User: The target is a response regulator transcription factor from Vibrio, possibly just one domain of it.

Target sequence: MEQANHSGLIDSKQAVRIQSLFKLTKSETALLSHLDFCSTNAQIGERACKSEHTVKRHLRQIYKKLGVNSRVQLICKLADQTPEADHEYDKAKSHIETLAAFQRYRTGEDQRTFEETGLTPKAISDSINWSIETLSKIYLP

Starting minibinder: SVVALLRRAAPLVARYDPEGGAAIRARAARLARYPRISPRTTRALRRALARNVPVSEEDDGLPSPEIGRALTEIFRELRRQQ

The predicted pose of the binder on its target:
Amino acid sequence: MEQANHSGLIDSKQAVRIQSLFKLTKSETALLSHLDFCSTNAQIGERACKSEHTVKRHLRQIYKKLGVNSRVQLICKLADQTPEADHEYDKAKSHIETLAAFQRYRTGEDQRTFEETGLTPKAISDSINWSIETLSKIYLP
Amino acid sequence: SVVALLRRAAPLVARYDPEGGAAIRARAARLARYPRISPRTTRALRRALARNVPVSEEDDGLPSPEIGRALTEIFRELRRQQ
């Protein structure tokens, strides 16, 4: 009897996020749920209802789009693309952009008025607090 | 610990897939301080490593089936904890 969970390394929600981030086709995305550290291309094809040749071709394209060279490298990279990691990255980017914009305003590099920058005191404060909390977790445990 | 086991597995993977081995080592370095992996899952990798089975040349530089299955189980459980 077949397992309900194929490889279990990437679920469908995560696969959709990876598809969006790296511009995978639907066919390439469908293979992600079947990947693991031990299945041959033929075994993946059996589970995905694709020929071994088709699997090999799709994997080559996936490697190219994700900038990796092997199955192990691919799986490790996908493990880093969890929803929590993406959310933390987006949150960090937003705070860094806010602080950088504020610094450009403070130094006169951006000569617009404060209102014209689109910054708010709350956004700046939130980004400062986030930075303190984040750095404290890393360096002041 | 799981981090120590992954660090031991990395050179075996690297024998035929140097970049894959490096990726395993880097992943181990980024794990949470105390990942909660079941004893059964860690025992599978420990057993595979103890058998002293060399990583064979397989499709795409895959590790031996025994090590590959054990790594798959560890990564599966790590993902569930995220």
């Amino acid at each position: 009897m077949e397992q309900a969970n194929h490889s279990g390394l990437i679920d469908s929600k995560q696969a959709v996020r990876i598809q969006s981030l790296f511009k995978l086709t639907k066919s390439e995305t469908a293979l992600l749920s079947h990947l693991d550290f031990c299945s041959t291309n033929a075994q993946i094809g059996e589970r995905a209802c694709k020929s071994e040749h088709t699997v090999k071709r799709h994997l080559r394209q996936i490697y190219k789009k994700l900038g990796v060279n092997s199955r192990v490298q691919l799986i490790c990279k996908l493990a880093d693309q969890t929803p929590e990691a993406d959310h933390e990255y987006d949150k960090a980017k937003s705070h860094i952009e806010t602080l950088a914009a504020f610094q450009r305003y403070r130094t006169g590099e951006d000569q617009r008025t404060f209102e014209e920058t689109g910054l708010t005191p709350k956004a700046i404060s939130d980004s400062i607090n986030w930075s303190i909390e984040t750095l404290s977790k890393i360096y002041l445990p | 610990s799981v981090v120590a086991l992954l660090r031991r597995a990395a050179p075996l993977v690297a024998r035929y897939d140097p970049e894959g081995g490096a990726a395993i080592r880097a992943r181990a370095a980024r794990l949470a301080r105390y990942p909660r992996i079941s004893p059964r899952t860690t025992r599978a990798l420990r057993r595979a490593l103890a058998r002293n089975v060399p990583v064979s040349e397989e499709d795409d530089g895959l590790p031996s089936p025994e090590i590959g299955r054990a790594l798959t189980e560890i990564f599966r459980e790590l993902r569930r904890q995220q």

Where does the binder sit?

Model: It lies against a target helix carrying Val72, Ile75, Cys76 and Ala79, and against the target loops around Leu9 and Phe37. Polar and charged residues border this largely hydrophobic patch. All structures and outcomes here are computed, with no experimental check.

User: Each round changes the binder and is compared with the parent, the best design so far. What about glutamate in place of Asp59 and glutamine in place of Arg79?

Model: The pair scores far below the parent, with no reliable pose. In the parent, loop residue Asp59 sits near the target's like-charged Glu52, while Arg79, in helix 4, forms a salt bridge with the target's Asp11 and both touches and hydrogen-bonds to its Leu9. Glutamate keeps the negative charge, and glutamine cannot form a salt bridge.

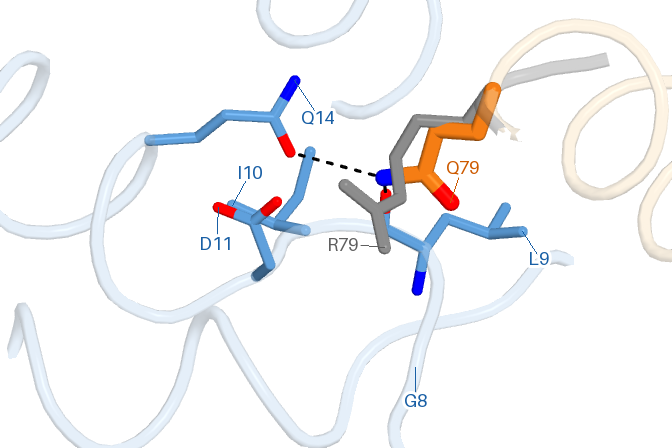
Glutamine in place of Arg79 near target Leu9 and Asp11, with the old side chain gray, the new one orange and target residues blue. Each close-up shows one of several predicted models, with close polar atoms joined by dashes; a bond that most other predictions lack is treated as absent in the text.

User: Arginine in place of Asp60, with glutamate in place of Arg69?

Model: The calculation strongly disfavors them and finds no dependable pose. Originally, loop residue Asp60 hydrogen-bonds to the target's Tyr63, and Arg69, in helix 4, rests against its Cys38. Either charge reversal could be responsible.

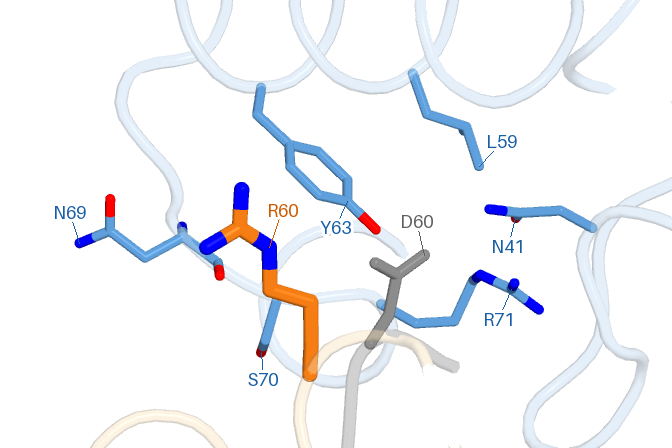
Arginine in place of Asp60, with target Asn41, Tyr63 and Arg71.

User: Methionine in place of both Arg79 and Gln82?

Model: The modelled interface deteriorates sharply. The binder shifts, and Met79 exchanges arginine's salt bridge and hydrogen bond for contact with the target's Ala79. Met82, at the binder's tip, meets the target's Ala85 instead of Thr82. Nonpolar contact apparently fails to make up for the lost polar bonds.

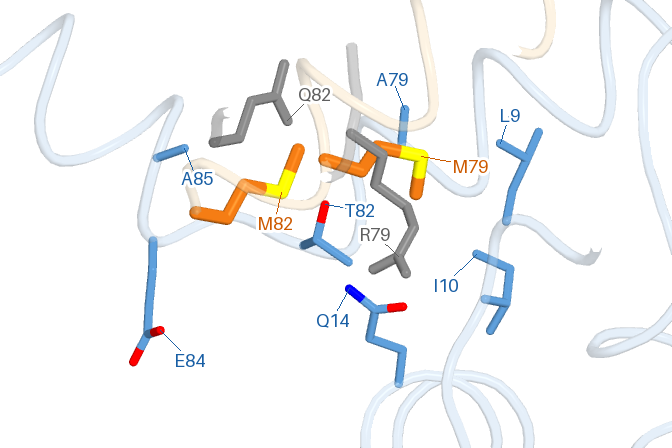
Methionine in place of Arg79 and Gln82, with target Leu9, Ala79 and Ala85.

User: Tyrosine in place of Arg27, with glutamine in place of Arg79?

Model: This is predicted to destabilize the complex greatly. Tyr27, in helix 2, still touches the target's Ala79, and Gln79 keeps both interactions with its Leu9. However, the salt bridges to the target's Asp80 and Asp11 both vanish, which may explain the drop.

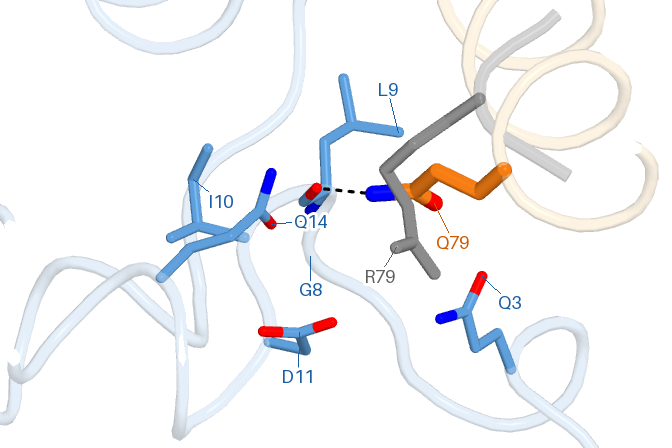
Glutamine in place of Arg79, with target Leu9, Asp11 and Gln14.

User: Asparagine in place of Asp60, and alanine in place of Arg69?

Model: They score far below the parent. Despite its similar shape, neutral Asn60 loses the hydrogen bond to the target's Tyr63 and only grazes its Ser70. The short Ala69 hardly reaches the target's Cys38.

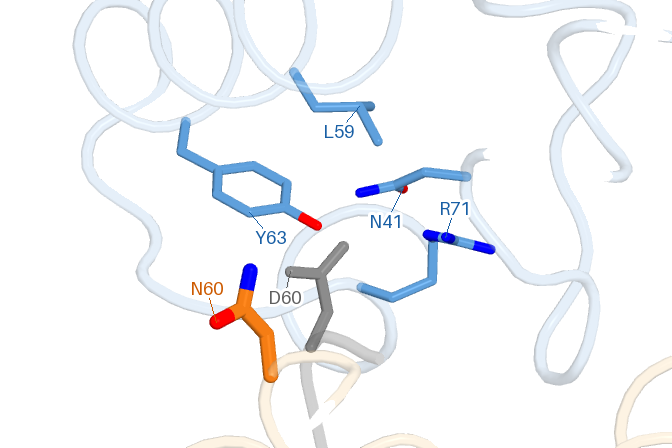
Asparagine in place of Asp60, with target Asn41, Tyr63 and Arg71.

User: Asparagine in place of Val13, with tyrosine in place of Glu19?

Model: Both together are heavily disfavored, and the pose becomes uncertain. The parent's Val13, in helix 1, lies against the target's Val72, a nonpolar partner that probably suits asparagine poorly. Tyrosine also removes the helix 2 carboxylate that hydrogen-bonds to the target's Asn69.

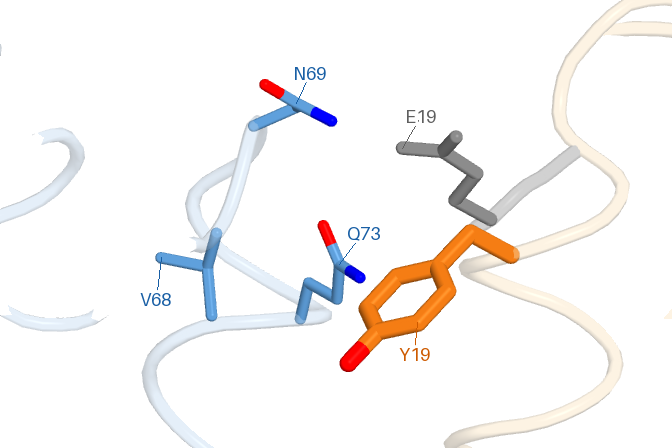
Tyrosine in place of Glu19, overlaid on the parent's pose beside target Asn69 and Gln73.

User: Phenylalanine in place of Glu19, and leucine in place of Phe75?

Model: The design falls far below the parent, with no trustworthy placement. The parent's Phe75, in helix 4, nestles among the target's Phe37, Ile75, Cys76 and Ala79. Leucine may fill that space less well, though Glu19's hydrogen-bonding group is lost too.

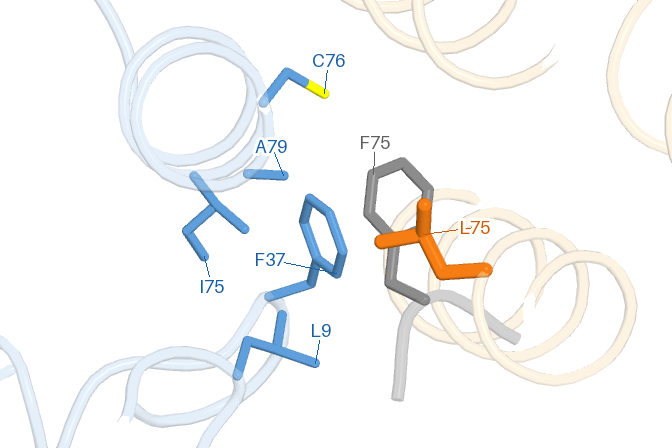
Leucine in place of Phe75, with target Phe37, Ile75, Cys76 and Ala79.

User: Threonine in place of Val55, and proline in place of Glu57?

Model: The modelled interface improves, and this becomes the parent. Neither loop position touches the target consistently, before or after. The binder's Glu19 gains contact with the target's Gln73, but it also does so in two disfavored designs, so contacts do not explain the result. Proline may stiffen the loop.

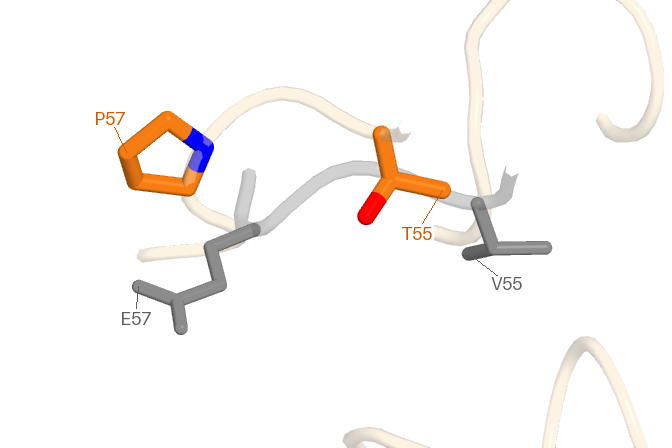
Threonine in place of Val55 and proline in place of Glu57, with no target residue near enough to draw.

User: Leucine in place of Asp60, with lysine in place of Pro65?

Model: These are predicted to destabilize the complex severely. In the new parent, Asp60 hydrogen-bonds to the target's Asn41. Leucine's side chain cannot, and it loses steady contact as the binder moves. Lys65, in helix 4, only brushes the target's Cys38, as proline does.

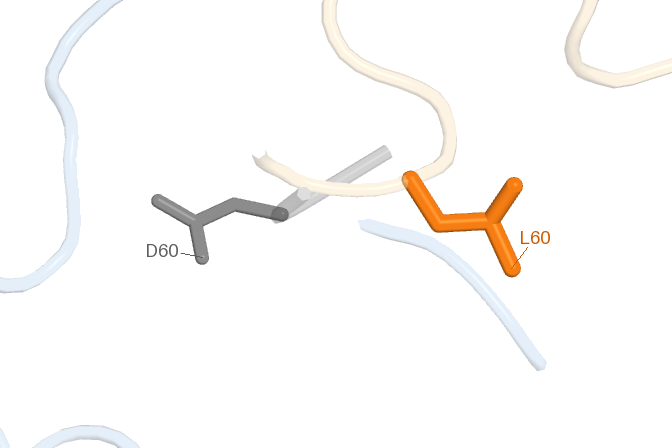
Leucine in place of Asp60, with the old binder overlaid on the new pose and no target residue in range.

User: Histidine in place of Asp17, and leucine in place of Gln82?

Model: The calculation disfavors this by a wide margin. Loop residue His17 trades aspartate's hydrogen bond to the target's Ser70 for one to its Asn69 backbone, and touches both residues. Leu82 leaves the target's Pro83 and skims Glu84, while the binder's Pro63 loses the target's Val72. These losses may outweigh histidine's new contacts.

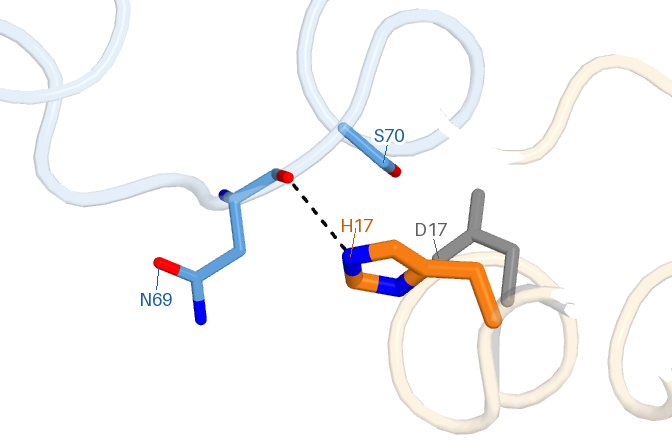
Histidine in place of Asp17 beside target Asn69 and Ser70, with the old binder overlaid on the new pose.

User: Tyrosine in place of both Arg69 and Gln82?

Model: It scores far below the parent and has no convincing pose. The original residues rest on the target's Cys38 and Pro83, respectively. Rigid rings may fit there less readily than flexible chains.

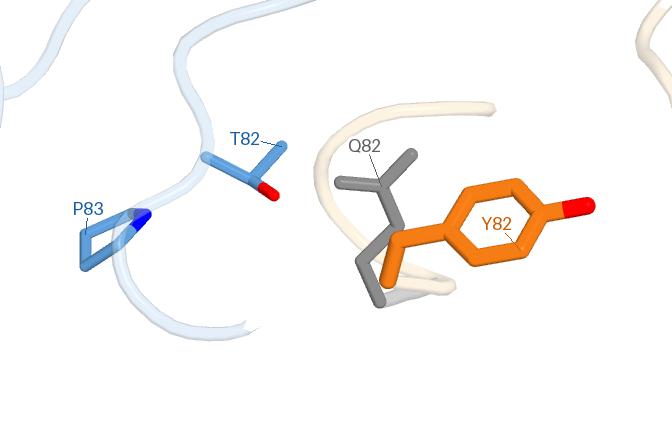
Tyrosine in place of Gln82, with target Thr82 and Pro83.

User: Methionine in place of Leu62, with alanine in place of Arg79?

Model: The modelled interface deteriorates badly. The pose shifts, and loop residue 62 moves from the target's Arg71 to its Phe37. Alanine still touches the target's Leu9 but cannot reproduce arginine's salt bridge to Asp11 or its hydrogen bond, in this parent, to Gln14.

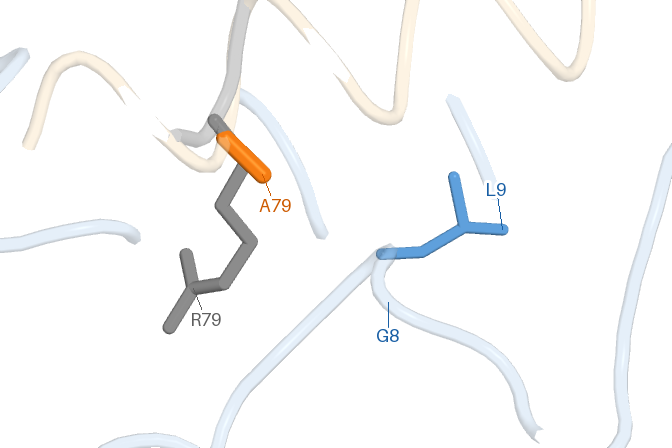
Alanine in place of Arg79 near target Gly8 and Leu9, with the old binder overlaid on the new pose.

User: Proline in place of Tyr34, and glutamate in place of Asp59?

Model: They are strongly disfavored. Neither loop position has a steady target contact before or after, yet the binder repositions. Its Val13, Asp17 and Glu19 lose contacts, while Arg43 and Arg46, in helix 3, reach the target helix. Proline's backbone constraint could be involved.

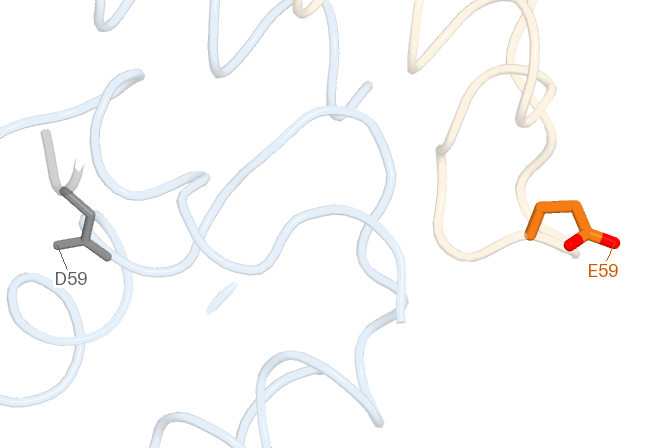
Glutamate in place of Asp59, with the old binder overlaid on the new pose and no target residue nearby.

User: Methionine in place of Glu19, with tyrosine in place of Phe75?

Model: This scores below the parent, though less drastically. Met19 still touches the target's Gln73 but loses the hydrogen bonds to it and Asn69. Tyr75 keeps the target's Phe37, Cys76 and Ala79 but loses its Ile75, perhaps because a hydroxyl is awkward in this nonpolar patch.

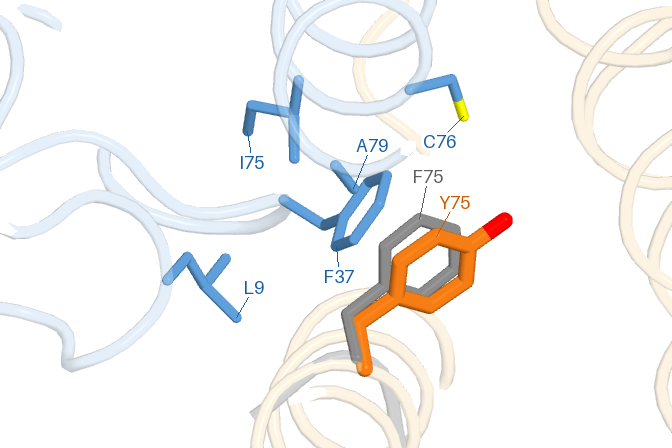
Tyrosine in place of Phe75, with target Phe37, Ile75, Cys76 and Ala79.

User: Methionine in place of Leu62, and lysine in place of Arg79?

Model: A large destabilization of the complex is predicted. Met62 stays on the target's Arg71, and Lys79 retains the bonds to its Asp11 and Gln14. But lysine leaves the target's Leu9, and the binder's Pro63 loses the target's Val72. Charge alone may not suffice at position 79, or methionine may disturb the loop.

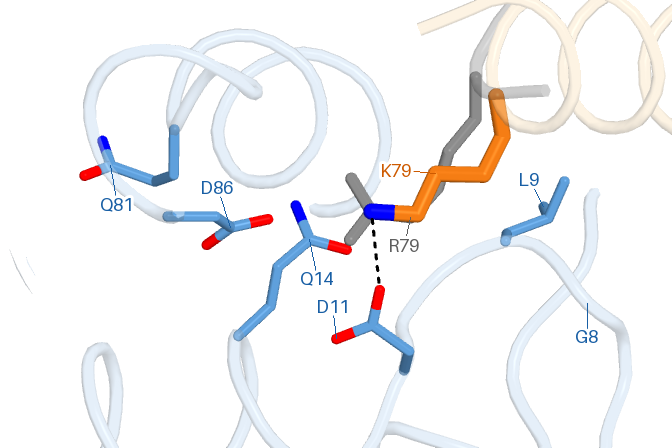
Lysine in place of Arg79, with target Leu9, Asp11 and Gln14.

User: Isoleucine in place of Asp17, with tyrosine in place of Leu62?

Model: The modelled interface deteriorates markedly. Ile17 cannot keep the hydrogen bond to the target's Ser70, and bulky Tyr62 leaves its Arg71 and scarcely reaches Phe37. The binder again shifts, bringing helix 3 onto the target.

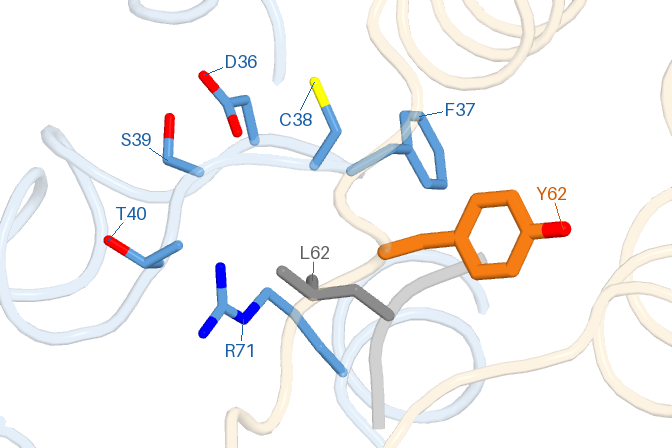
Tyrosine in place of Leu62, with target Phe37, Cys38 and Arg71.

User: Glutamate in place of Asp60, and tyrosine in place of Arg79?

Model: They score far below the parent, with no reliable pose. Glutamate's extra length may spoil the hydrogen bond to the target's Asn41, and tyrosine has no positive charge for its Asp11.

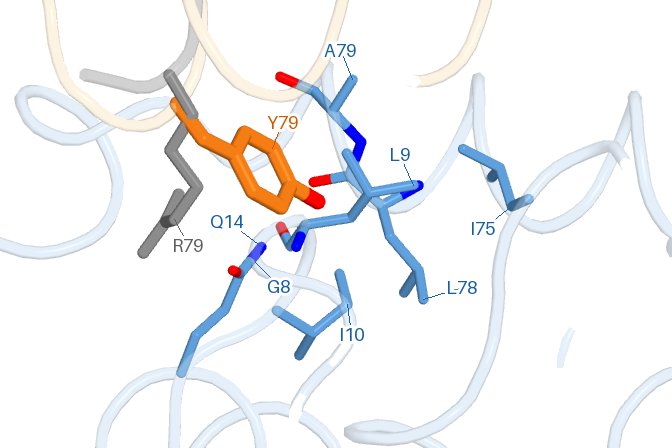
Tyrosine in place of Arg79, overlaid on the parent's pose near target Leu9 and Gln14.

User: Glutamine in place of Arg27, with lysine in place of Arg33?

Model: The calculation favors this pair, which becomes the parent. Both sit in helix 2. Gln27 gives up arginine's contact with the target's Ala79 and salt bridge to Asp80, while position 33 has no steady contact either way.

The binder shifts: its Val13, Asp17 and Glu19 lose contacts, Arg43 meets the target's Asp80, and Arg46 touches the target's Cys76 and hydrogen-bonds to its Ala79 backbone. Removing Arg27 may make room for these arginines. Similar shifts occur in two disfavored designs, however, so the movement alone does not explain the gain.

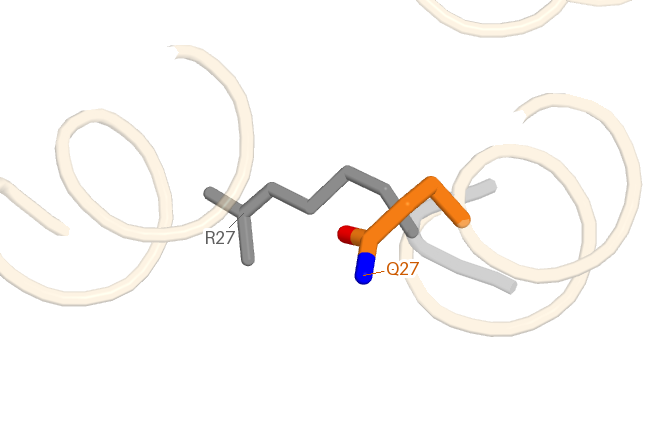
Glutamine in place of Arg27, with the old binder overlaid on the new pose and no target residue close by.

User: Valine in place of Leu62, and methionine in place of Leu71?

Model: These are predicted to destabilize the complex substantially. Leu62 in this parent lies against the target's Phe37, Cys38, Ser39, Thr40 and Arg71, and the shorter valine keeps only Cys38 and Arg71. Met71, in helix 4, holds the target's Phe37 but loses its Val72. The binder's Asp60 also loses packing and a backbone hydrogen bond with the target's Asn41, suggesting a looser fit.

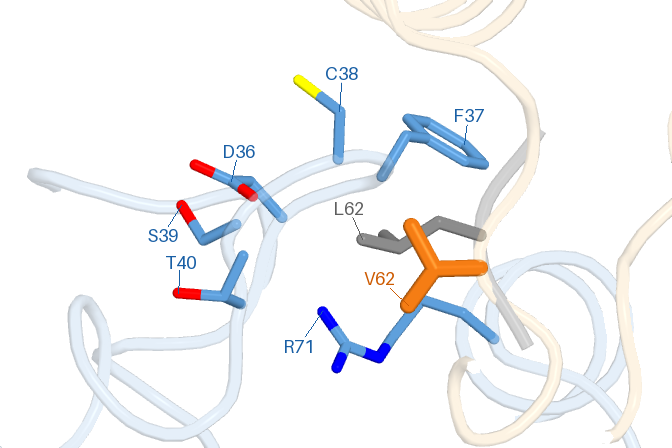
Valine in place of Leu62, with target Phe37, Cys38, Ser39, Thr40 and Arg71.

User: Which design is best overall?

Model: The current parent, which carries Gln27, Lys33, Thr55 and Pro57. It scores far above the start, and its interface is predicted with confidence.

Final sequence: SVVALLRRAAPLVARYDPEGGAAIRAQAARLAKYPRISPRTTRALRRALARNVPTSPEDDGLPSPEIGRALTEIFRELRRQQ

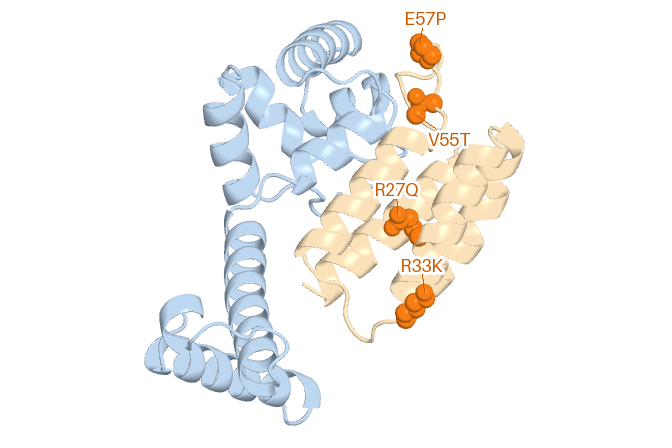
The final complex, with the target pale blue, the binder pale orange and side chains that differ from the start as orange spheres.

User: What does this target want from a binder?

Model: The predictions favor a close hydrophobic fit edged by polar bonds. The binder's Phe75 covers the target's Phe37, Ile75, Cys76 and Ala79, and its Leu71 spans the target's Phe37 and Val72. In the binder's loop, Leu62 fits between the target's Phe37 to Thr40 stretch and Arg71, while Val53, Thr55 and Pro63 gather on the target's Val72.

At the edges, the favored design uses a short acidic side chain at binder position 60 for the target's Asn41, and arginine at 79 for its Asp11, Gln14 and Leu9 backbone. The binder's Arg46 forms a salt bridge with the target's Asp80, which Arg43 also touches, so Arg27 is not needed in this pose.

Every tested design that replaces the binder's Asp60, Leu62, Phe75 or Arg79 is disfavored, even with similar side chains. Replacements always come in pairs, so individual effects remain inferences. Still, the predictions favor avoiding changes of size or charge at those four positions and exploring the surrounding ones instead.